Student: What are we starting from?

Tutor: The target is a fungal molybdopterin synthase sulfur carrier subunit: MPHFTVLYFASAKDASKTDSDKFEWVEGITSQDLSQLLLDRHPALATVLKTSMFAVNMEYMDQDQAWTVQPGDEIAIIPPVSGG

The binder is a nanobody, numbered sequentially: QVQLQESGGGLVQAGGSLRLSCAASGNISRIYFMGWYRQAPGKERELVAGIFRSGRTNYADSVKGRFTISRDNAKNTVYLQMNSLKPEDTAVYYCAVVRLSPDPDEPPGTYWGQGTQVTVSS

Folding the sequences together gives this model.
């Protein structure tokens, strides 16, 4: 089975207690499936994910649009940087 | 370790129906996908139908409207109802389960059944 990788930064790294996870790719997996998968893997991500951005292969994704995960994708979980 | 028990394959005439079942047992926590793949002679294994933990289903275009996947959560069993079967549906059908490892340092795993032959005669 092909794989994809999730990279955790900032408070996402703190909540997950790891830098990354590797997941097996299933054809047709969407960003909504991914969000559920991340919560199942790391329940502590619940709050962080609500305000985090996804970046796929170094490109930010629009939070208002569903997207599909491709084999070999590297998906970064990027929480907002607090201004103060 | 996940064990998969497949059943329901066989020989059927074109236009007929078969119902496949796959029961998952063993370490079945954190399953996030259950589904059916098929492999015809000389072809690569392809997704036929699957169901995610949320209940969302996915079908290959070639089977949409003819095949229906369903799940019994209490029994961790997935079913594939195959109607209006065609000779090109002839293949070995494999049940697959994808789960997260309970150990965060281990990658998730895909578990495969042994396969069941479906043969559709014209």
């Amino acid at each position: 089975m092909p794989h994809f990788t999730v990279l955790y930064f900032a408070s996402a790294k703190d909540a997950s207690k790891t830098d990354s996870d590797k997941f097996e790719w299933v054809e047709g997996i969407t960003s909504q499936d991914l969000s559920q998968l991340l919560l199942d893997r790391h329940p502590a991500l619940a709050t962080v994910l609500k305000t985090s951005m996804f970046a796929v292969n170094m490109e930010y994704m629009d939070q208002d649009q569903a997207w599909t995960v491709q084999p070999g994708d590297e998906i970064a979980i990027i929480p907002p940087v607090s201004g103060g | 370790q996940v064990q998969l028990q497949e059943s329901g394959g066989g020989l059927v005439q074109a236009g007929g129906s078969l119902r496949l079942s796959c029961a998952a047992s063993g370490n079945i926590s954190r399953i996030y996908f259950m589904g059916w793949y098929r492999q015809a002679p000389g072809k690569e294994r392809e997704l036929v139908a699957g169901i995610f933990r949320s209940g969302r289903t996915n079908y290959a275009d070639s089977v949409k409207g003819r095949f229906t996947i369903s799940r019994d959560n209490a029994k961790n069993t997935v079913y594939l109802q195959m109607n209006s079967l065609k000779p090109e549906d002839t293949a070995v059908y494999y049940c697959a389960v994808v789960r997260l490892s309970p150990d965060p340092d281990e990658p998730p795993g895909t578990y495969w059944g042994q396969g069941t032959q479906v043969t559709v005669s014209s």

All structures and changes in binding here are computed, not measured.

Student: How does it sit?

Tutor: Binder Y32, F33 and F52 cover a hydrophobic patch formed by target V26, I29 and L37. Binder R53 and R56 form salt bridges with D40 and D33 on a target helix, while CDR3 reaches that helix and the strand carrying target E24. This design is our first reference.

Student: Round one is F33Y, in CDR1, where phenylalanine rests against target V26. What is the consequence for binding?

Tutor: Reduced binding is predicted, with no reliable pose. The added hydroxyl may be hard to accommodate beside a nonpolar valine.

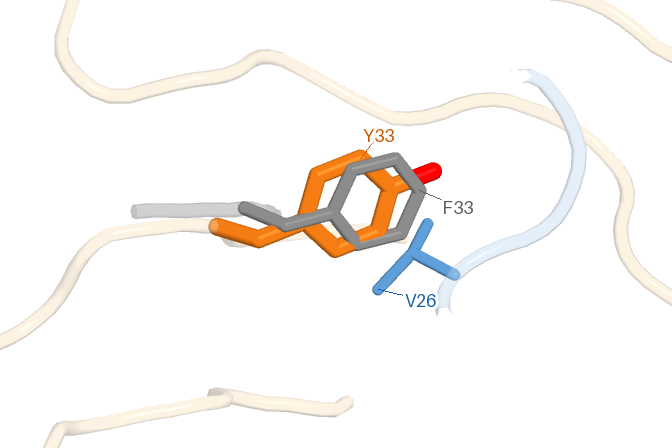
F33Y beside target V26, with the old side chain gray, the new one orange and target residues blue. These views use one predicted model apiece and draw its polar contacts as dashes; a bond that most other predictions lack is treated as absent in the text.

Student: In CDR2, R56 pairs with target D33 and hydrogen-bonds to the target's G28 backbone. Would R56I lose grip?

Tutor: Yes, the predicted grip loosens greatly, and no placement is convincing. Isoleucine's side chain can make neither polar interaction, which probably explains it.

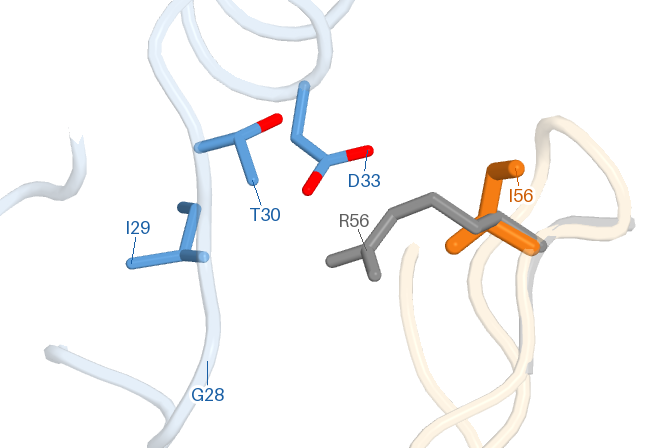
R56I overlaid on the earlier pose, with target G28, I29, T30 and D33.

Student: R56F+L100I changes that arginine and a CDR3 leucine lying against target F23, L37, D40 and R41. Worth keeping?

Tutor: No, predicted binding declines sharply, without a dependable pose. Losing the salt bridge could be enough, so L100I cannot be judged separately.

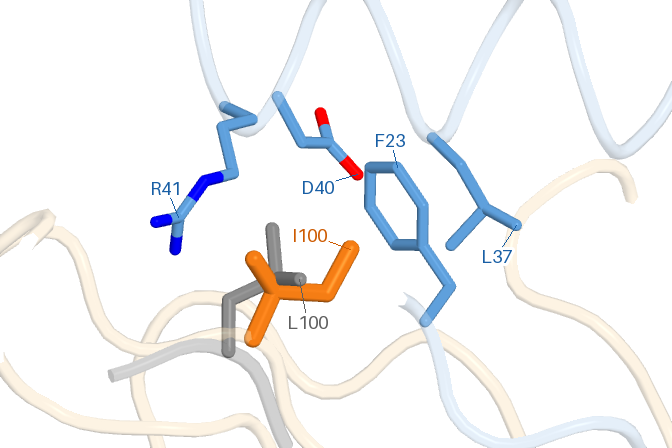
L100I with target F23, L37, D40 and R41.

Student: S101 in CDR3 has no steady target contact. True or false: with S101Q, the binder binds less well than the reference.

Tutor: False; it is predicted to bind better and becomes the reference. Glutamine only grazes target R41. Binder V98 gains packing on target V26, while binder P104 loses its backbone hydrogen bond to target R41, so the benefit may come from the loop resettling.

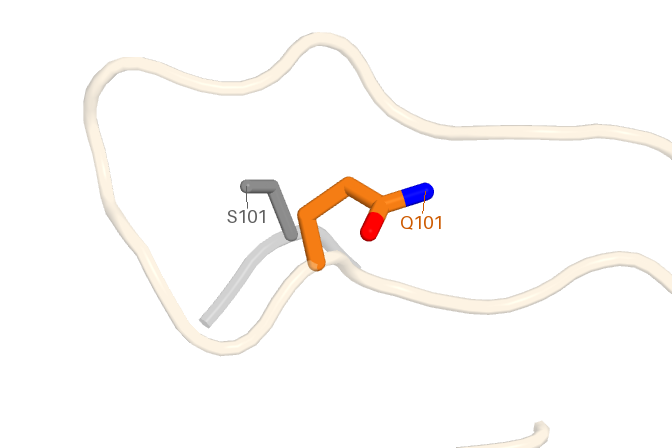
S101Q, with no target residue close enough to draw.

Student: F33M replaces the ring against target V26. Is binding up, down or flat?

Tutor: Far down in the prediction, with no trustworthy pose. Methionine is hydrophobic but flexible, so the ring's flat shape may matter.

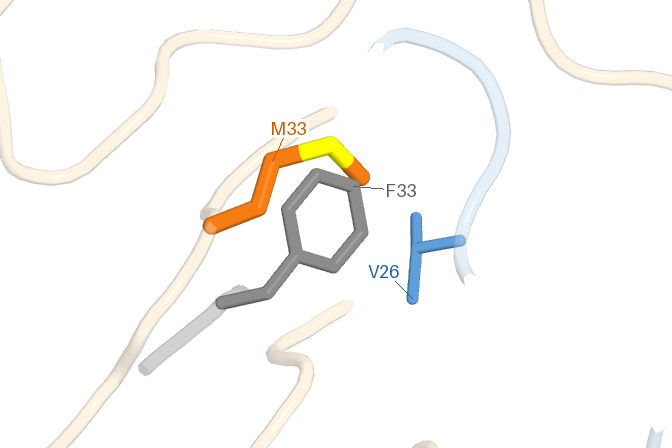
F33M with target V26.

Student: S54 in CDR2 brushes target D33, and G109 in CDR3 brushes target E24. Would S54V+G109K make the binder better?

Tutor: Probably not; it looks far worse, and the model finds no settled pose. Either larger side chain might crowd the interface, but their effects cannot be separated.

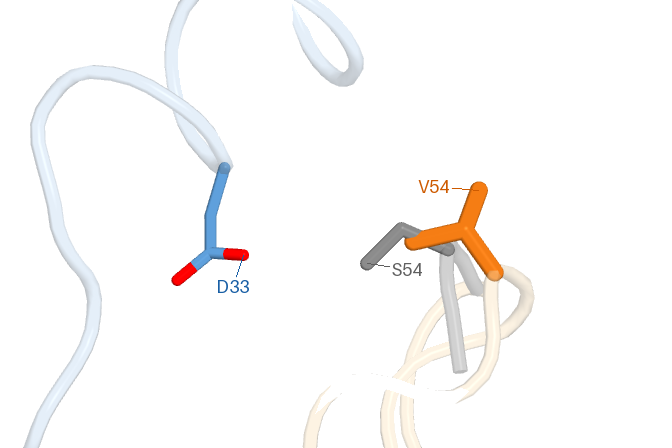
S54V overlaid on the earlier pose, with target D33.

Student: F52 in CDR2 packs against target V26, I29 and D33. What does F52N do to binding?

Tutor: Greatly reduced binding is predicted, with the placement uncertain. A small, polar asparagine probably cannot cover the patch as the ring does.

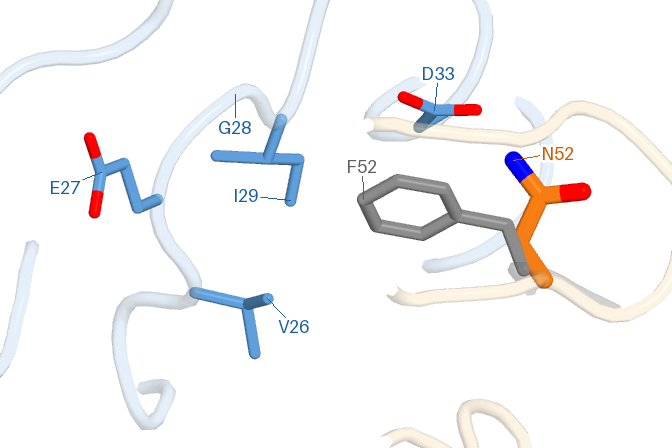
F52N overlaid on the earlier pose, with target V26, E27, G28, I29 and D33.

Student: R99 in CDR3 makes no lasting target contact. Would R99L lose grip?

Tutor: No, its predicted grip tightens, and R99L joins S101Q in the reference. Leucine makes no lasting contact either, and binder L47 stops packing against target E27. The contacts do not explain the gain.

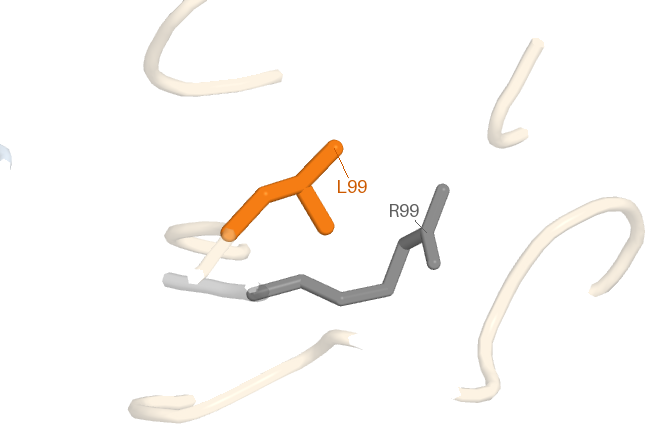
R99L, with no target residue close enough to draw.

Student: F52L+N58L changes the ring on target V26, I29 and D33, plus a CDR2 asparagine hydrogen-bonded to the target's E27 backbone. Worth adopting?

Tutor: No, computed binding declines steeply, leaving no credible pose. Leucine offers less surface at 52 and no side-chain hydrogen bond at 58; either loss could be responsible.

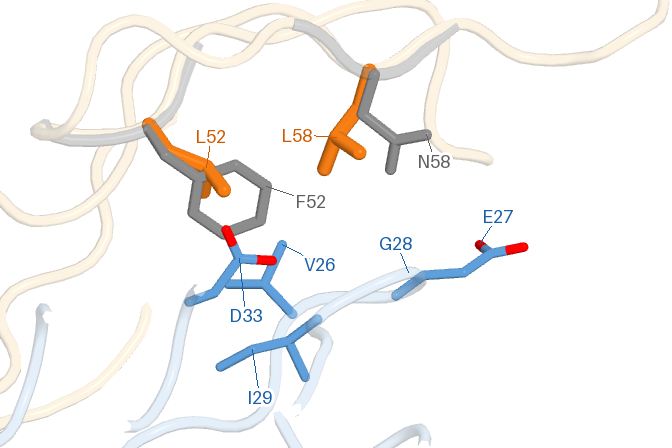
F52L+N58L overlaid on the earlier pose, with target V26, E27, G28, I29 and D33.

Student: D103 in CDR3 has no steady contact. True or false: D103T binds less well than the reference.

Tutor: False; it is predicted to bind about as well, and the reference stays. Threonine just skims target R41, perhaps too lightly to matter.

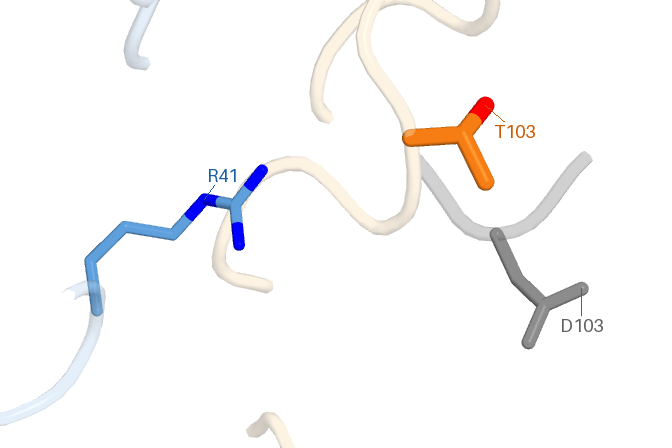
D103T with target R41, the old binder overlaid on the new pose.

Student: F33 rests on target V26, and R53 in CDR2 packs and pairs with target D40. Up, down or flat after F33I+R53N?

Tutor: Well down, by prediction, with no reliable placement. A ring and a salt bridge disappear together, so neither can take the blame alone.

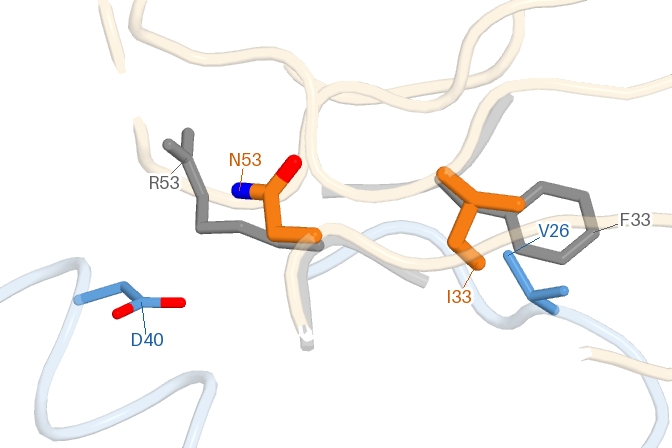
F33I+R53N overlaid on the earlier pose, with target V26 and D40.

Student: R56 bonds to the target's G28 backbone and now both packs and pairs with target D33. T110 in CDR3 touches target M1 and hydrogen-bonds to target E24. Would R56K+T110R be better?

Tutor: Probably not; the prediction is far worse. Yet K56 keeps the hydrogen bond and salt bridge, losing only the packing. R110 still touches target M1, pairs with target E24 and bonds to the target's W25 backbone. Binder Y37 and L47 gain contacts with target E27, and binder P102 with target R41. These contacts do not explain the drop, a warning that extra contacts need not mean a better design.

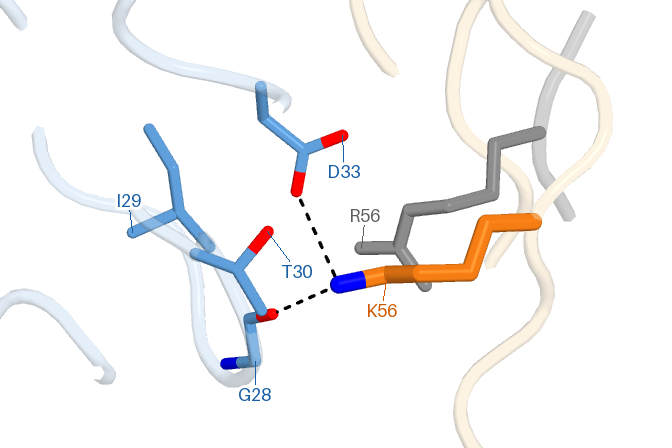
R56K with target G28, I29, T30 and D33.

Student: Neither D103 nor P107 in CDR3 steadily touches the target. What is the consequence of D103T+P107E?

Tutor: Enhanced binding is predicted, and both enter the reference. Neither new residue makes a steady contact, so the cause is unclear. D103T alone changed little, which points to P107E or the combination, perhaps through loop shape.

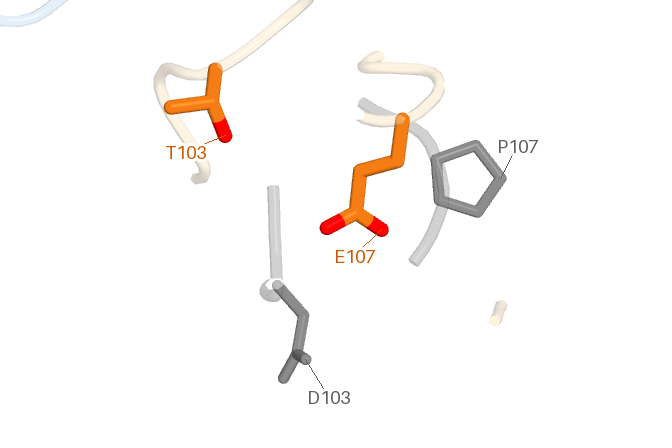
D103T+P107E, the old binder overlaid on the new pose, with no target residue close enough to draw.

Student: Y32 in CDR1 hydrogen-bonds to the target's E24 backbone and lies against target V26 and L37. Would Y32R lose grip?

Tutor: Yes, the modelled grip loosens greatly, with no convincing pose. Tyrosine supplies both a ring and a hydrogen bond; arginine probably fits poorly against those nonpolar side chains.

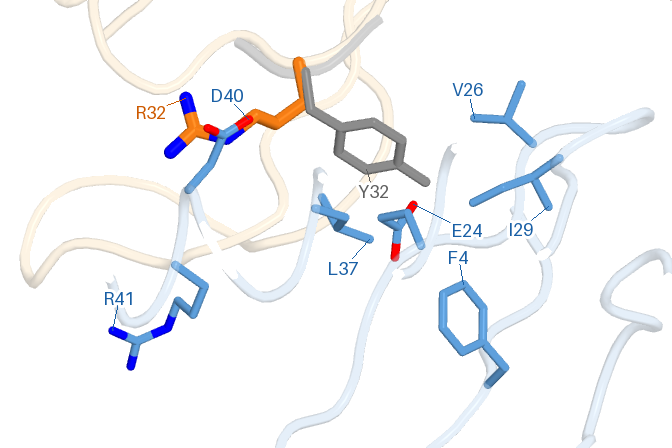
Y32R overlaid on the earlier pose, with target F4, E24, V26, I29, L37, D40 and R41.

Student: Would F33I on its own, at the contact with target V26, be worth keeping?

Tutor: No, predicted binding falls sharply, and the pose is uncertain. With tyrosine, methionine and isoleucine all faring worse, the site seems to need a flat ring without a hydroxyl.

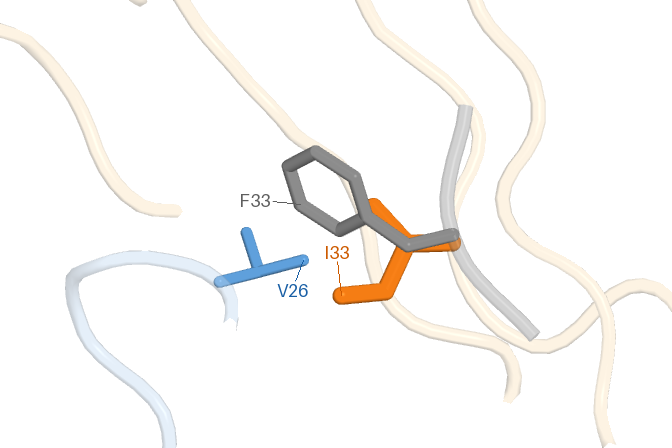
F33I with target V26.

Student: R56 still holds target D33 and the G28 backbone. True or false: R56K alone binds less well than the reference.

Tutor: True, far less well in the prediction, with no dependable pose. Charge alone seems insufficient. Arginine's reach and broad guanidinium group may be what let it engage both partners well.

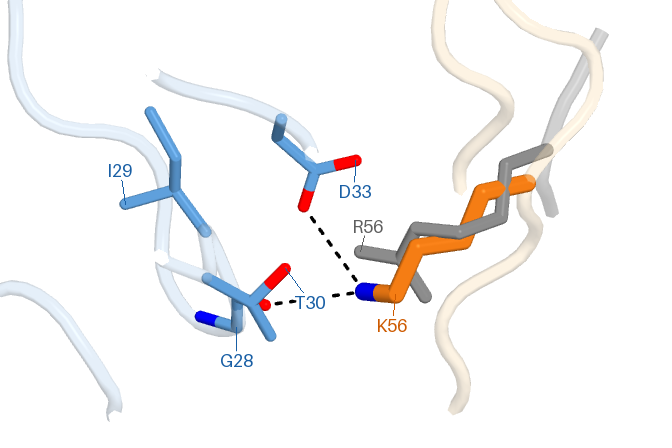
R56K with target G28, I29, T30 and D33.

Student: Which design is best overall?

Tutor: The one carrying R99L+S101Q+D103T+P107E. It is predicted to bind far better than the start, with moderate confidence in its interface: QVQLQESGGGLVQAGGSLRLSCAASGNISRIYFMGWYRQAPGKERELVAGIFRSGRTNYADSVKGRFTISRDNAKNTVYLQMNSLKPEDTAVYYCAVVLLQPTPDEEPGTYWGQGTQVTVSS

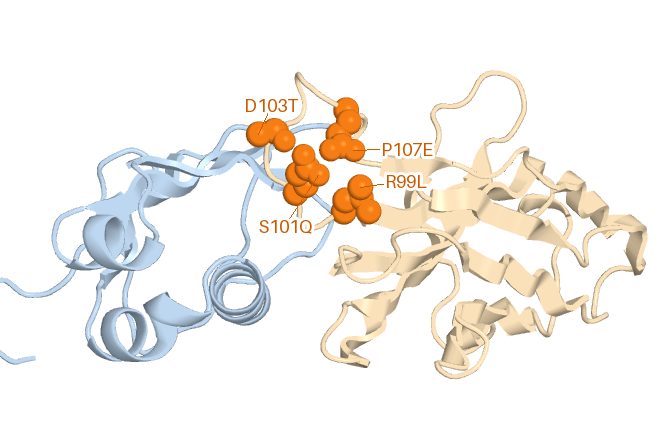
The final complex, target pale blue and binder pale orange, with side chains that differ from the start as orange spheres.

Student: So what does this target want from a binder?

Tutor: The predictions favor aromatic cover for target V26, I29 and L37: tyrosine at binder 32, which also bonds to the target's E24 backbone, and phenylalanine at 33 and 52. They favor arginine at 56, bridging target D33 and the G28 backbone.

Binder R53 pairs with target D40, N58 bonds to the target's E27 backbone, L100 packs on the helix, and T110 bonds to target E24. These seem sensible to keep, though each was changed only alongside another substitution. Binder L47, V98 and W112 add packing that no round tests.

The predictions argue against replacing the three rings or R56, even with similar residues. The predicted gains all come from CDR3 positions with little or no direct contact, so that is where they favor exploring.